# Refining a helical minibinder against a Perkinsus esterase

The target is the mitochondrial mycophenolic acid acyl-glucuronide esterase of Perkinsus, or possibly one domain of it. The binder has 92 residues.

Target sequence: MSCGLYIPGLCSNCGGRKAMMLRGLLARHNLPCKLYNYPNWDCSEELRYSSMYAAARDALLDVASSERPAVVLAASMGCHFALRLALGYPNLIGAIVSVGGTFNPGENWLKEDSSDWVYVGSPYADNDESYKLPKMFLSDLQANYITNLKDIHLPVEVVHGTKDESIGVEIAKTLAELLPMGTLHLVEGGDHRLSTEGDLRLIESLLEKHLLC

Starting binder: SKIDVEDYLERIREAGEERNYEKLQQVLFELFEEVLEPVQQGLLDSDLFEELYDIMDKFFDYVENGGDDDDDEEFEEIMEEIEEFLEEVEKQ

Computed backbone of the complex, before any changes:
């Protein structure tokens, strides 16, 4: 018996198309599924790395047990947290499906010098898509970089778009290569979100494969 | 316990009149979550879950295709389907 867990990306809530697909899939199998929001997901200046990890951990502990391990759907930076949880609670996770994921982000976020802030996305563009994060968030993230991917002994399906402009496809290739049970699924022409009908069918099939094991 | 259909109708109509797709998405997902548990418990018809899922999938497709303001007919059809869904929920 399995359960489902959705781990959102940075500055994102659990109300999107992928989360709906996961919740619906688990419901059709009459299995528990956990969706949650990070504290301050909608206020990047108040976001804290430790609070994000704690929320992901608490969500896993709430829905999963050793008799009912989670099949995890992780989006973007949610993949980092999913992998940390796989290391800390290997008996609670049966598989991970990573979508547009990264495992050690933030190397290009740091600006040298005087600012207490870092910016994710395009801080020089006139749009609302860049996120202003505390510098402490980056330092906490870097202090928790994953150095032992080889110790993760559960299936990880790495799904990535070849035209992802947020997380380069080479990150996905590296992740799949370093994981003992990593499998790479490249979506030709796919973007960072992978939310088209075809993308969702692929992701759903990978999730369902692991629910039935 | 009981889904507040009138509250959802009011919130959905307001978001729809504003063409505020983020707000509409948020309200629809709240409705989706509220319907799901009673359906899993057998308190609501499972066909209602599939109906809502299909409506929301149409909505996501509409928004992803640019949410073209010139296609008022498609958007109004989606809004009508949502309202019909809520009326159906109220009857159960």

The site centres on a target helix and the loop before it, C14 to G16. Target M20 forms a hydrophobic centre, bordered by the positively charged R17, R23 and R28. The binder covers this surface with its second and third helices, setting nonpolar side chains against the methionine and acidic ones against the arginines.

Nothing here is measured in a laboratory: the structures are computed, and each effect reflects how a prediction model rates the interface. Each design is made from and compared with the incumbent, the best design so far. All substitutions are in the binder.

## 1. E50D

The predicted effect of E50D, in helix 3, is negative. Binder E50 forms a salt bridge with target R28, whereas D50 makes no steady contact. Aspartate keeps the charge but is one methylene shorter, so it probably lacks the reach.

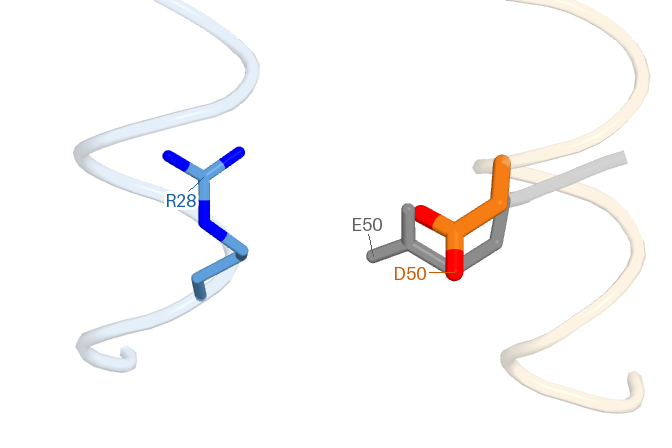
E50D, with the old side chain in gray, the new one in orange and target R28 in blue. In every panel, a dashed line is a polar contact in that particular model; the description keeps to bonds found in a majority of the models.

## 2. F29W

With F29W in helix 2, the design is predicted to bind more tightly and becomes the incumbent. The phenylalanine lies against target C14, G15, M20 and L35. Tryptophan trades C14 for R23 and adds a hydrogen bond to the G15 backbone. Its larger ring and indole NH plausibly explain the gain. Elsewhere, binder D57 gains contact with target M20, binder F32 loses it, and binder E64 gives up its salt bridge to target R17.

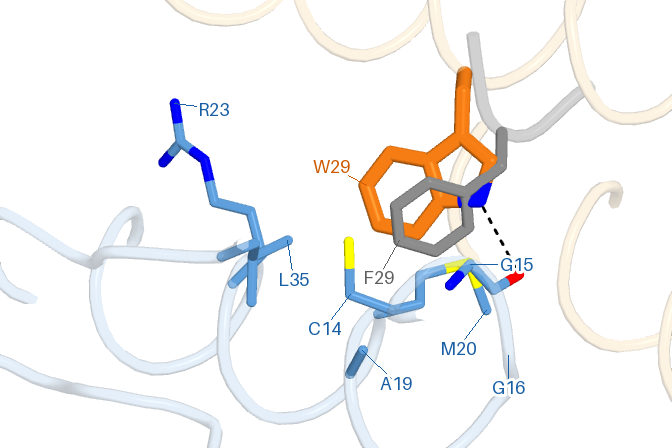
F29W among target C14, G15, M20, R23 and L35.

## 3. Q40K

Q40K, in helix 2, is predicted to be very harmful. Binder Q40 hydrogen-bonds to the backbone of target A27, but with lysine the binder cannot be placed reliably. A positive charge may be unwelcome near this arginine-rich surface.

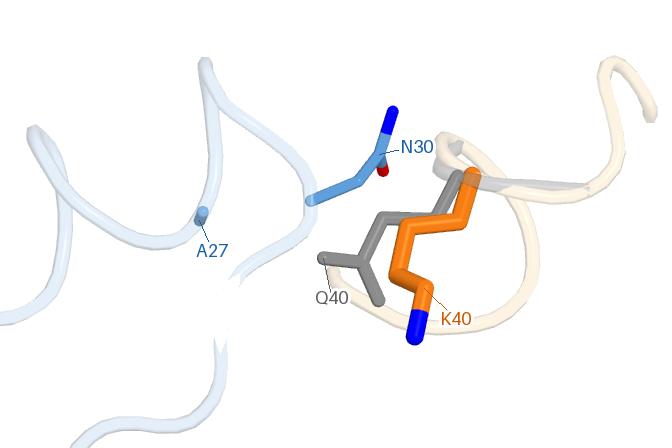
Q40K laid onto the earlier pose, beside target A27 and N30.

## 4. F60K

The F60K design is expected to be a far weaker binder. From helix 3, F60 rests against target G16, R17 and M20, while the lysine variant yields no dependable complex. The likely cost is putting a charge against the methionine and beside a like-charged arginine.

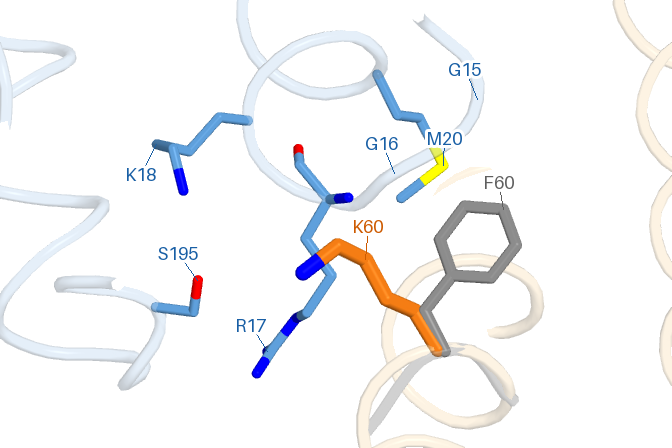
F60K overlaid on the earlier pose, near target G16, R17 and M20.

## 5. D57M

D57M, in helix 3, is predicted to be helpful and joins F29W in the incumbent. Aspartate forms a salt bridge with target R17 and touches M20; methionine packs against both. Binder Q25, F32 and F49 gain packing with target G15, M20 and A27, respectively, although binder W29 loses its hydrogen bond. Covering M20 and the aliphatic stem of R17 appears to be worth more here than the ion pair.

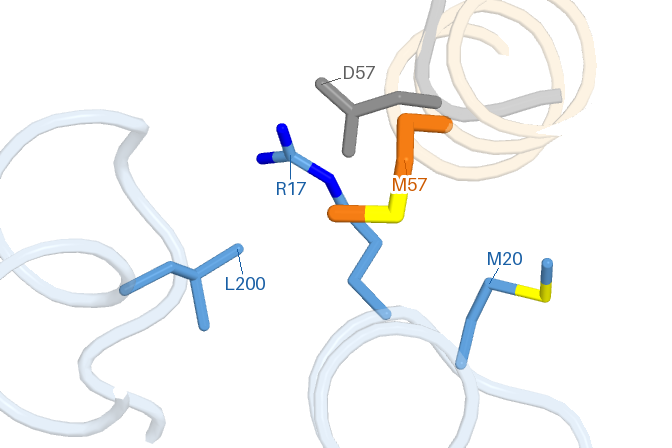
D57M with target R17, M20 and L200.

## 6. E50Q

E50Q has a strongly negative predicted effect. The salt bridge to target R28 disappears, glutamine finds no lasting partner, and binder F49 also loses contact with R28. Together with E50D, this suggests that the position needs both the length and the charge of glutamate.

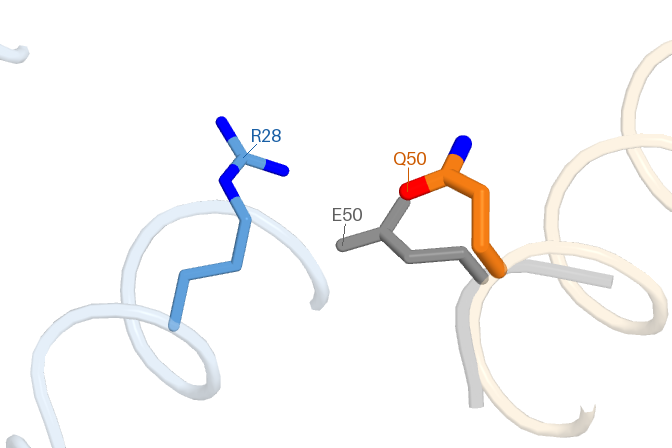
E50Q beside target R28.

## 7. Q40E

The Q40E design is predicted to bind more weakly. In this incumbent, Q40 hydrogen-bonds to target N30, whereas glutamate only grazes target A27 and N30. Since either charge fares worse, a neutral amide that can both donate and accept hydrogen bonds seems the better match.

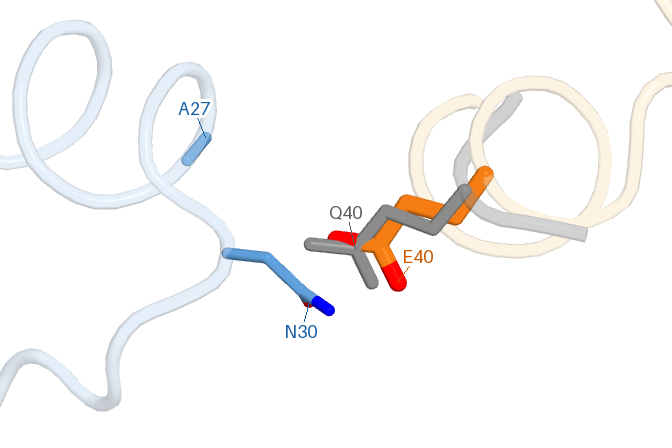
Q40E with target A27 and N30.

## 8. E33G

E33G, in helix 2, is predicted to be highly harmful. Glycine removes the side chain that pairs with target R23, and the binding mode becomes uncertain. Its flexibility may also loosen the helix.

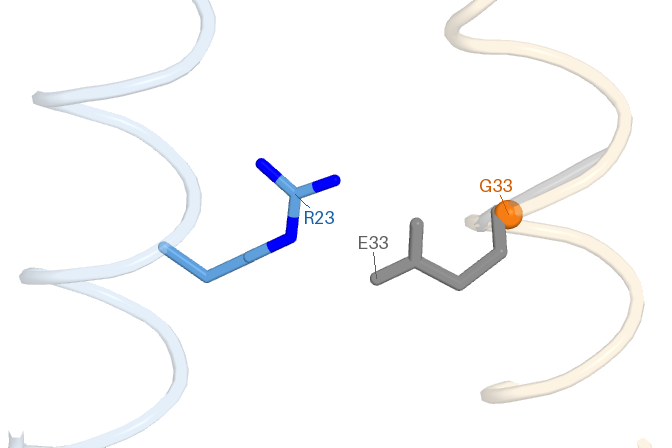
E33G superimposed on the earlier pose, with target R23.

## 9. E33T

With E33T, the design is expected to be a much weaker binder. Threonine cannot replace the salt bridge to target R23, and again no convincing arrangement emerges. The missing carboxylate is a likely common cause, although threonine, like glycine, is also a poorer helix former than glutamate.

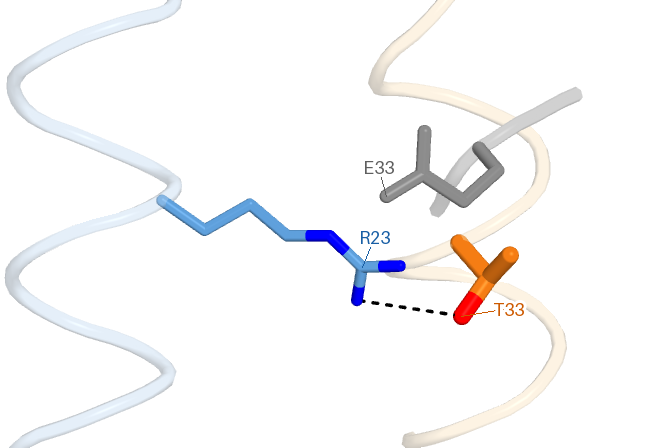
E33T next to target R23.

## 10. F49M

The predicted effect of F49M, in helix 3, is sharply negative. Binder F49 lies over target A27 and R28, and with methionine the binder's placement is doubtful. Hydrophobicity alone seems insufficient: a flexible chain may not reproduce the ring's broad, rigid face.

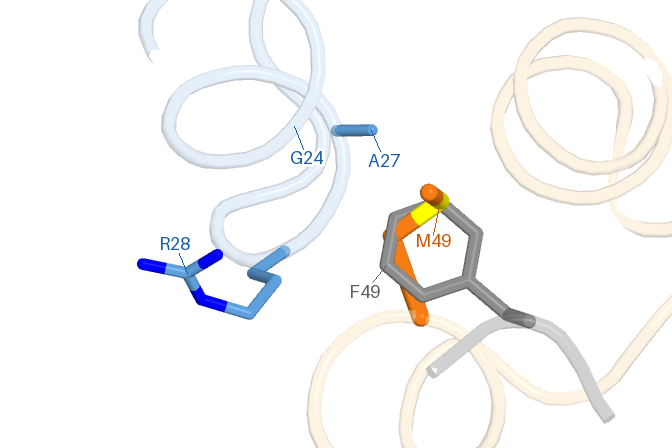
F49M with target G24, A27 and R28.

## 11. D61Y

D61Y, in helix 3, is predicted to be harmless but offers no clear gain, so the incumbent keeps D61. Tyrosine preserves the packing against target R17 without the salt bridge. Either that ion pair is dispensable or the ring's contact compensates for it.

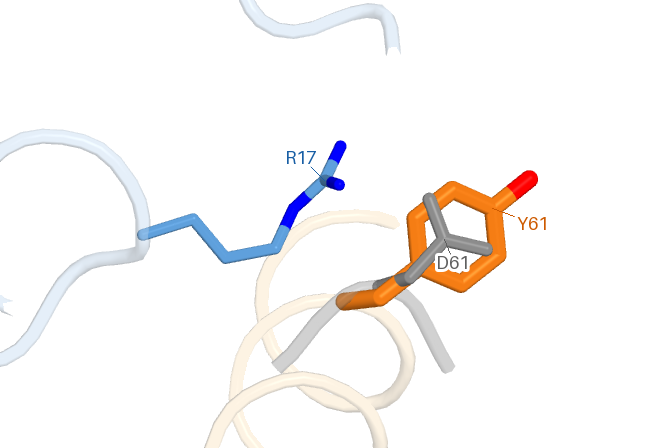
D61Y beside target R17.

## 12. D61P

The D61P design is predicted to bind far more weakly. Proline still touches target R17 and lacks the salt bridge, but so does the tolerated tyrosine. Contacts also shift along helix 2: binder Q40 loses its hydrogen bond to target N30, while binder W29 trades target R23 for A19 and regains its bond to G15. Proline has no backbone NH, so distortion of helix 3 is the likelier explanation.

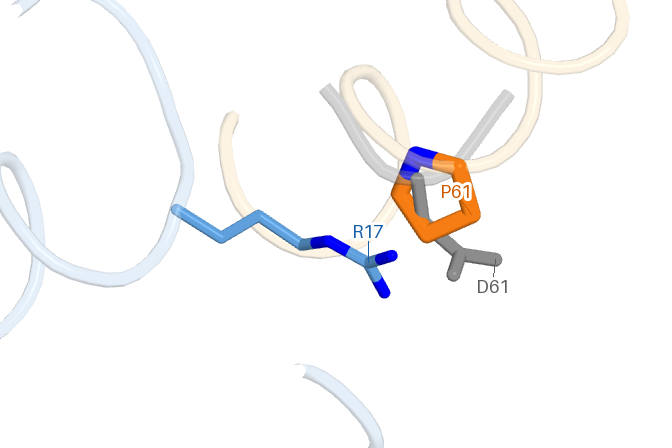
D61P beside target R17.

## 13. W29Y

W29Y is predicted to be severely harmful. Tryptophan spans target G15, M20, R23 and L35, whereas the tyrosine variant has no trustworthy docked structure. The smaller ring may cover this patch less well, as with phenylalanine, and the hydroxyl may be poorly placed.

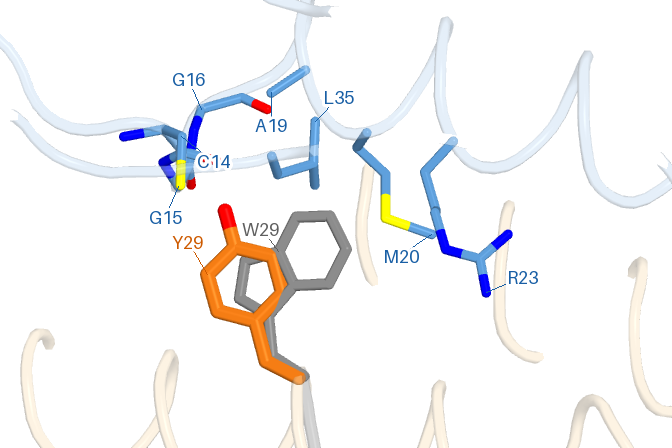
W29Y laid onto the earlier pose, among target G15, M20, R23 and L35.

## 14. E64Q

For E64Q, in helix 3, the predicted effect is strongly negative. In the incumbent, E64 leans on target R17 and forms a salt bridge with target R193. With glutamine, the complex is no longer predicted with confidence. The two side chains are similar in size, which points to the lost charge.

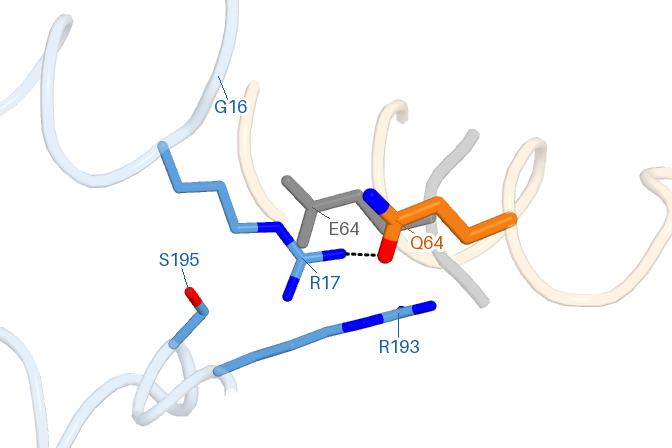
E64Q with target G16, R17, R193 and S195.

## 15. F60L

The F60L design is expected to be a stronger binder and becomes the incumbent. Leucine touches the same target residues as phenylalanine: G16, R17 and M20. At target G15, binder W29 recovers its hydrogen bond and binder Q25 loses its packing. These contacts do not clearly explain the gain, though a smaller nonpolar side chain may fit more comfortably.

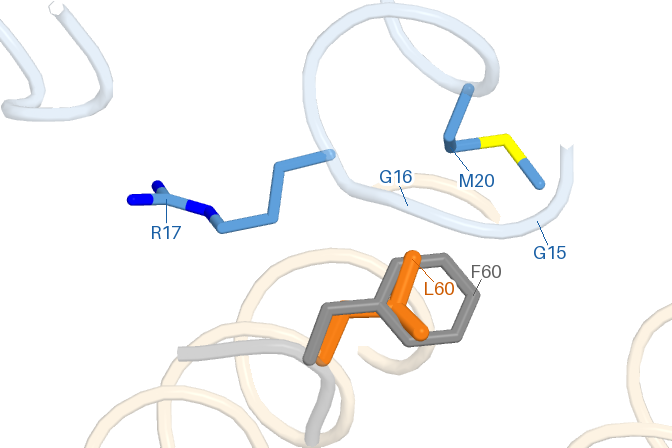
F60L with target G15, G16, R17 and M20.

## 16. Y53R

With Y53R in helix 3, the design is predicted to bind much more weakly. Binder Y53 covers target M20, M21 and G24, and the arginine variant cannot be positioned with any certainty. A cation probably suits neither this nonpolar patch nor the arginines around it.

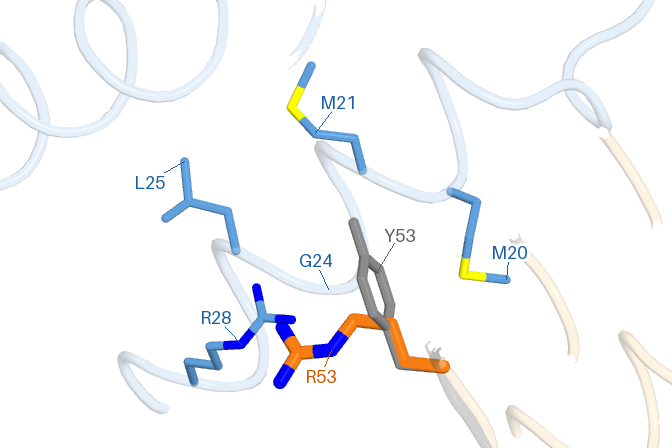
Y53R overlaid on the earlier pose, near target M20, M21, G24 and R28.

## What the target wants from a binder

The best design overall is F29W/D57M/F60L. Its interface is modelled with confidence, and it is predicted to bind far more tightly than the starting binder.

Final binder: SKIDVEDYLERIREAGEERNYEKLQQVLWELFEEVLEPVQQGLLDSDLFEELYDIMMKFLDYVENGGDDDDDEEFEEIMEEIEEFLEEVEKQ

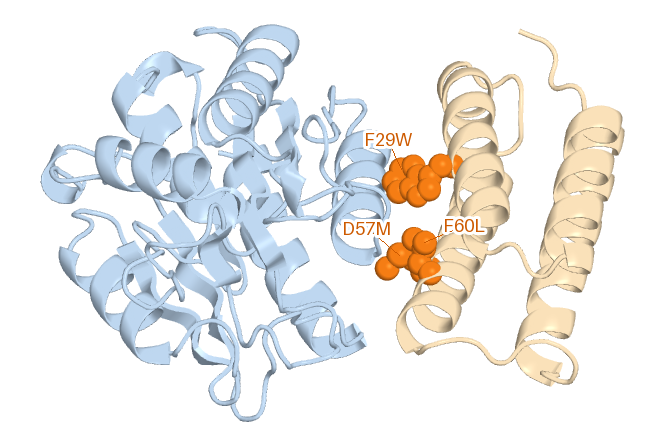
The final complex, with the target in pale blue, the binder in pale orange and the substituted side chains as orange spheres.

The predictions favor a hydrophobic core around target M20, built from tryptophan at binder position 29, tyrosine at 53, methionine at 57 and leucine at 60. Binder F32 and M56 also touch M20 but are untested. Beside this core, position 49 prefers phenylalanine's ring over target G24, A27 and R28.

At the rim, they favor glutamates at binder positions 33, 50 and 64, facing target R23, R28 and R17, respectively, and a neutral glutamine at 40 for hydrogen bonds to target A27 and N30. Not every salt bridge is needed: binder position 57 does better with methionine, and 61 tolerates tyrosine.

The predictions argue against positive charges at binder positions 40, 53 and 60, shortening or neutralizing the rim glutamates, a smaller ring at 29, and proline within the binding helix at 61.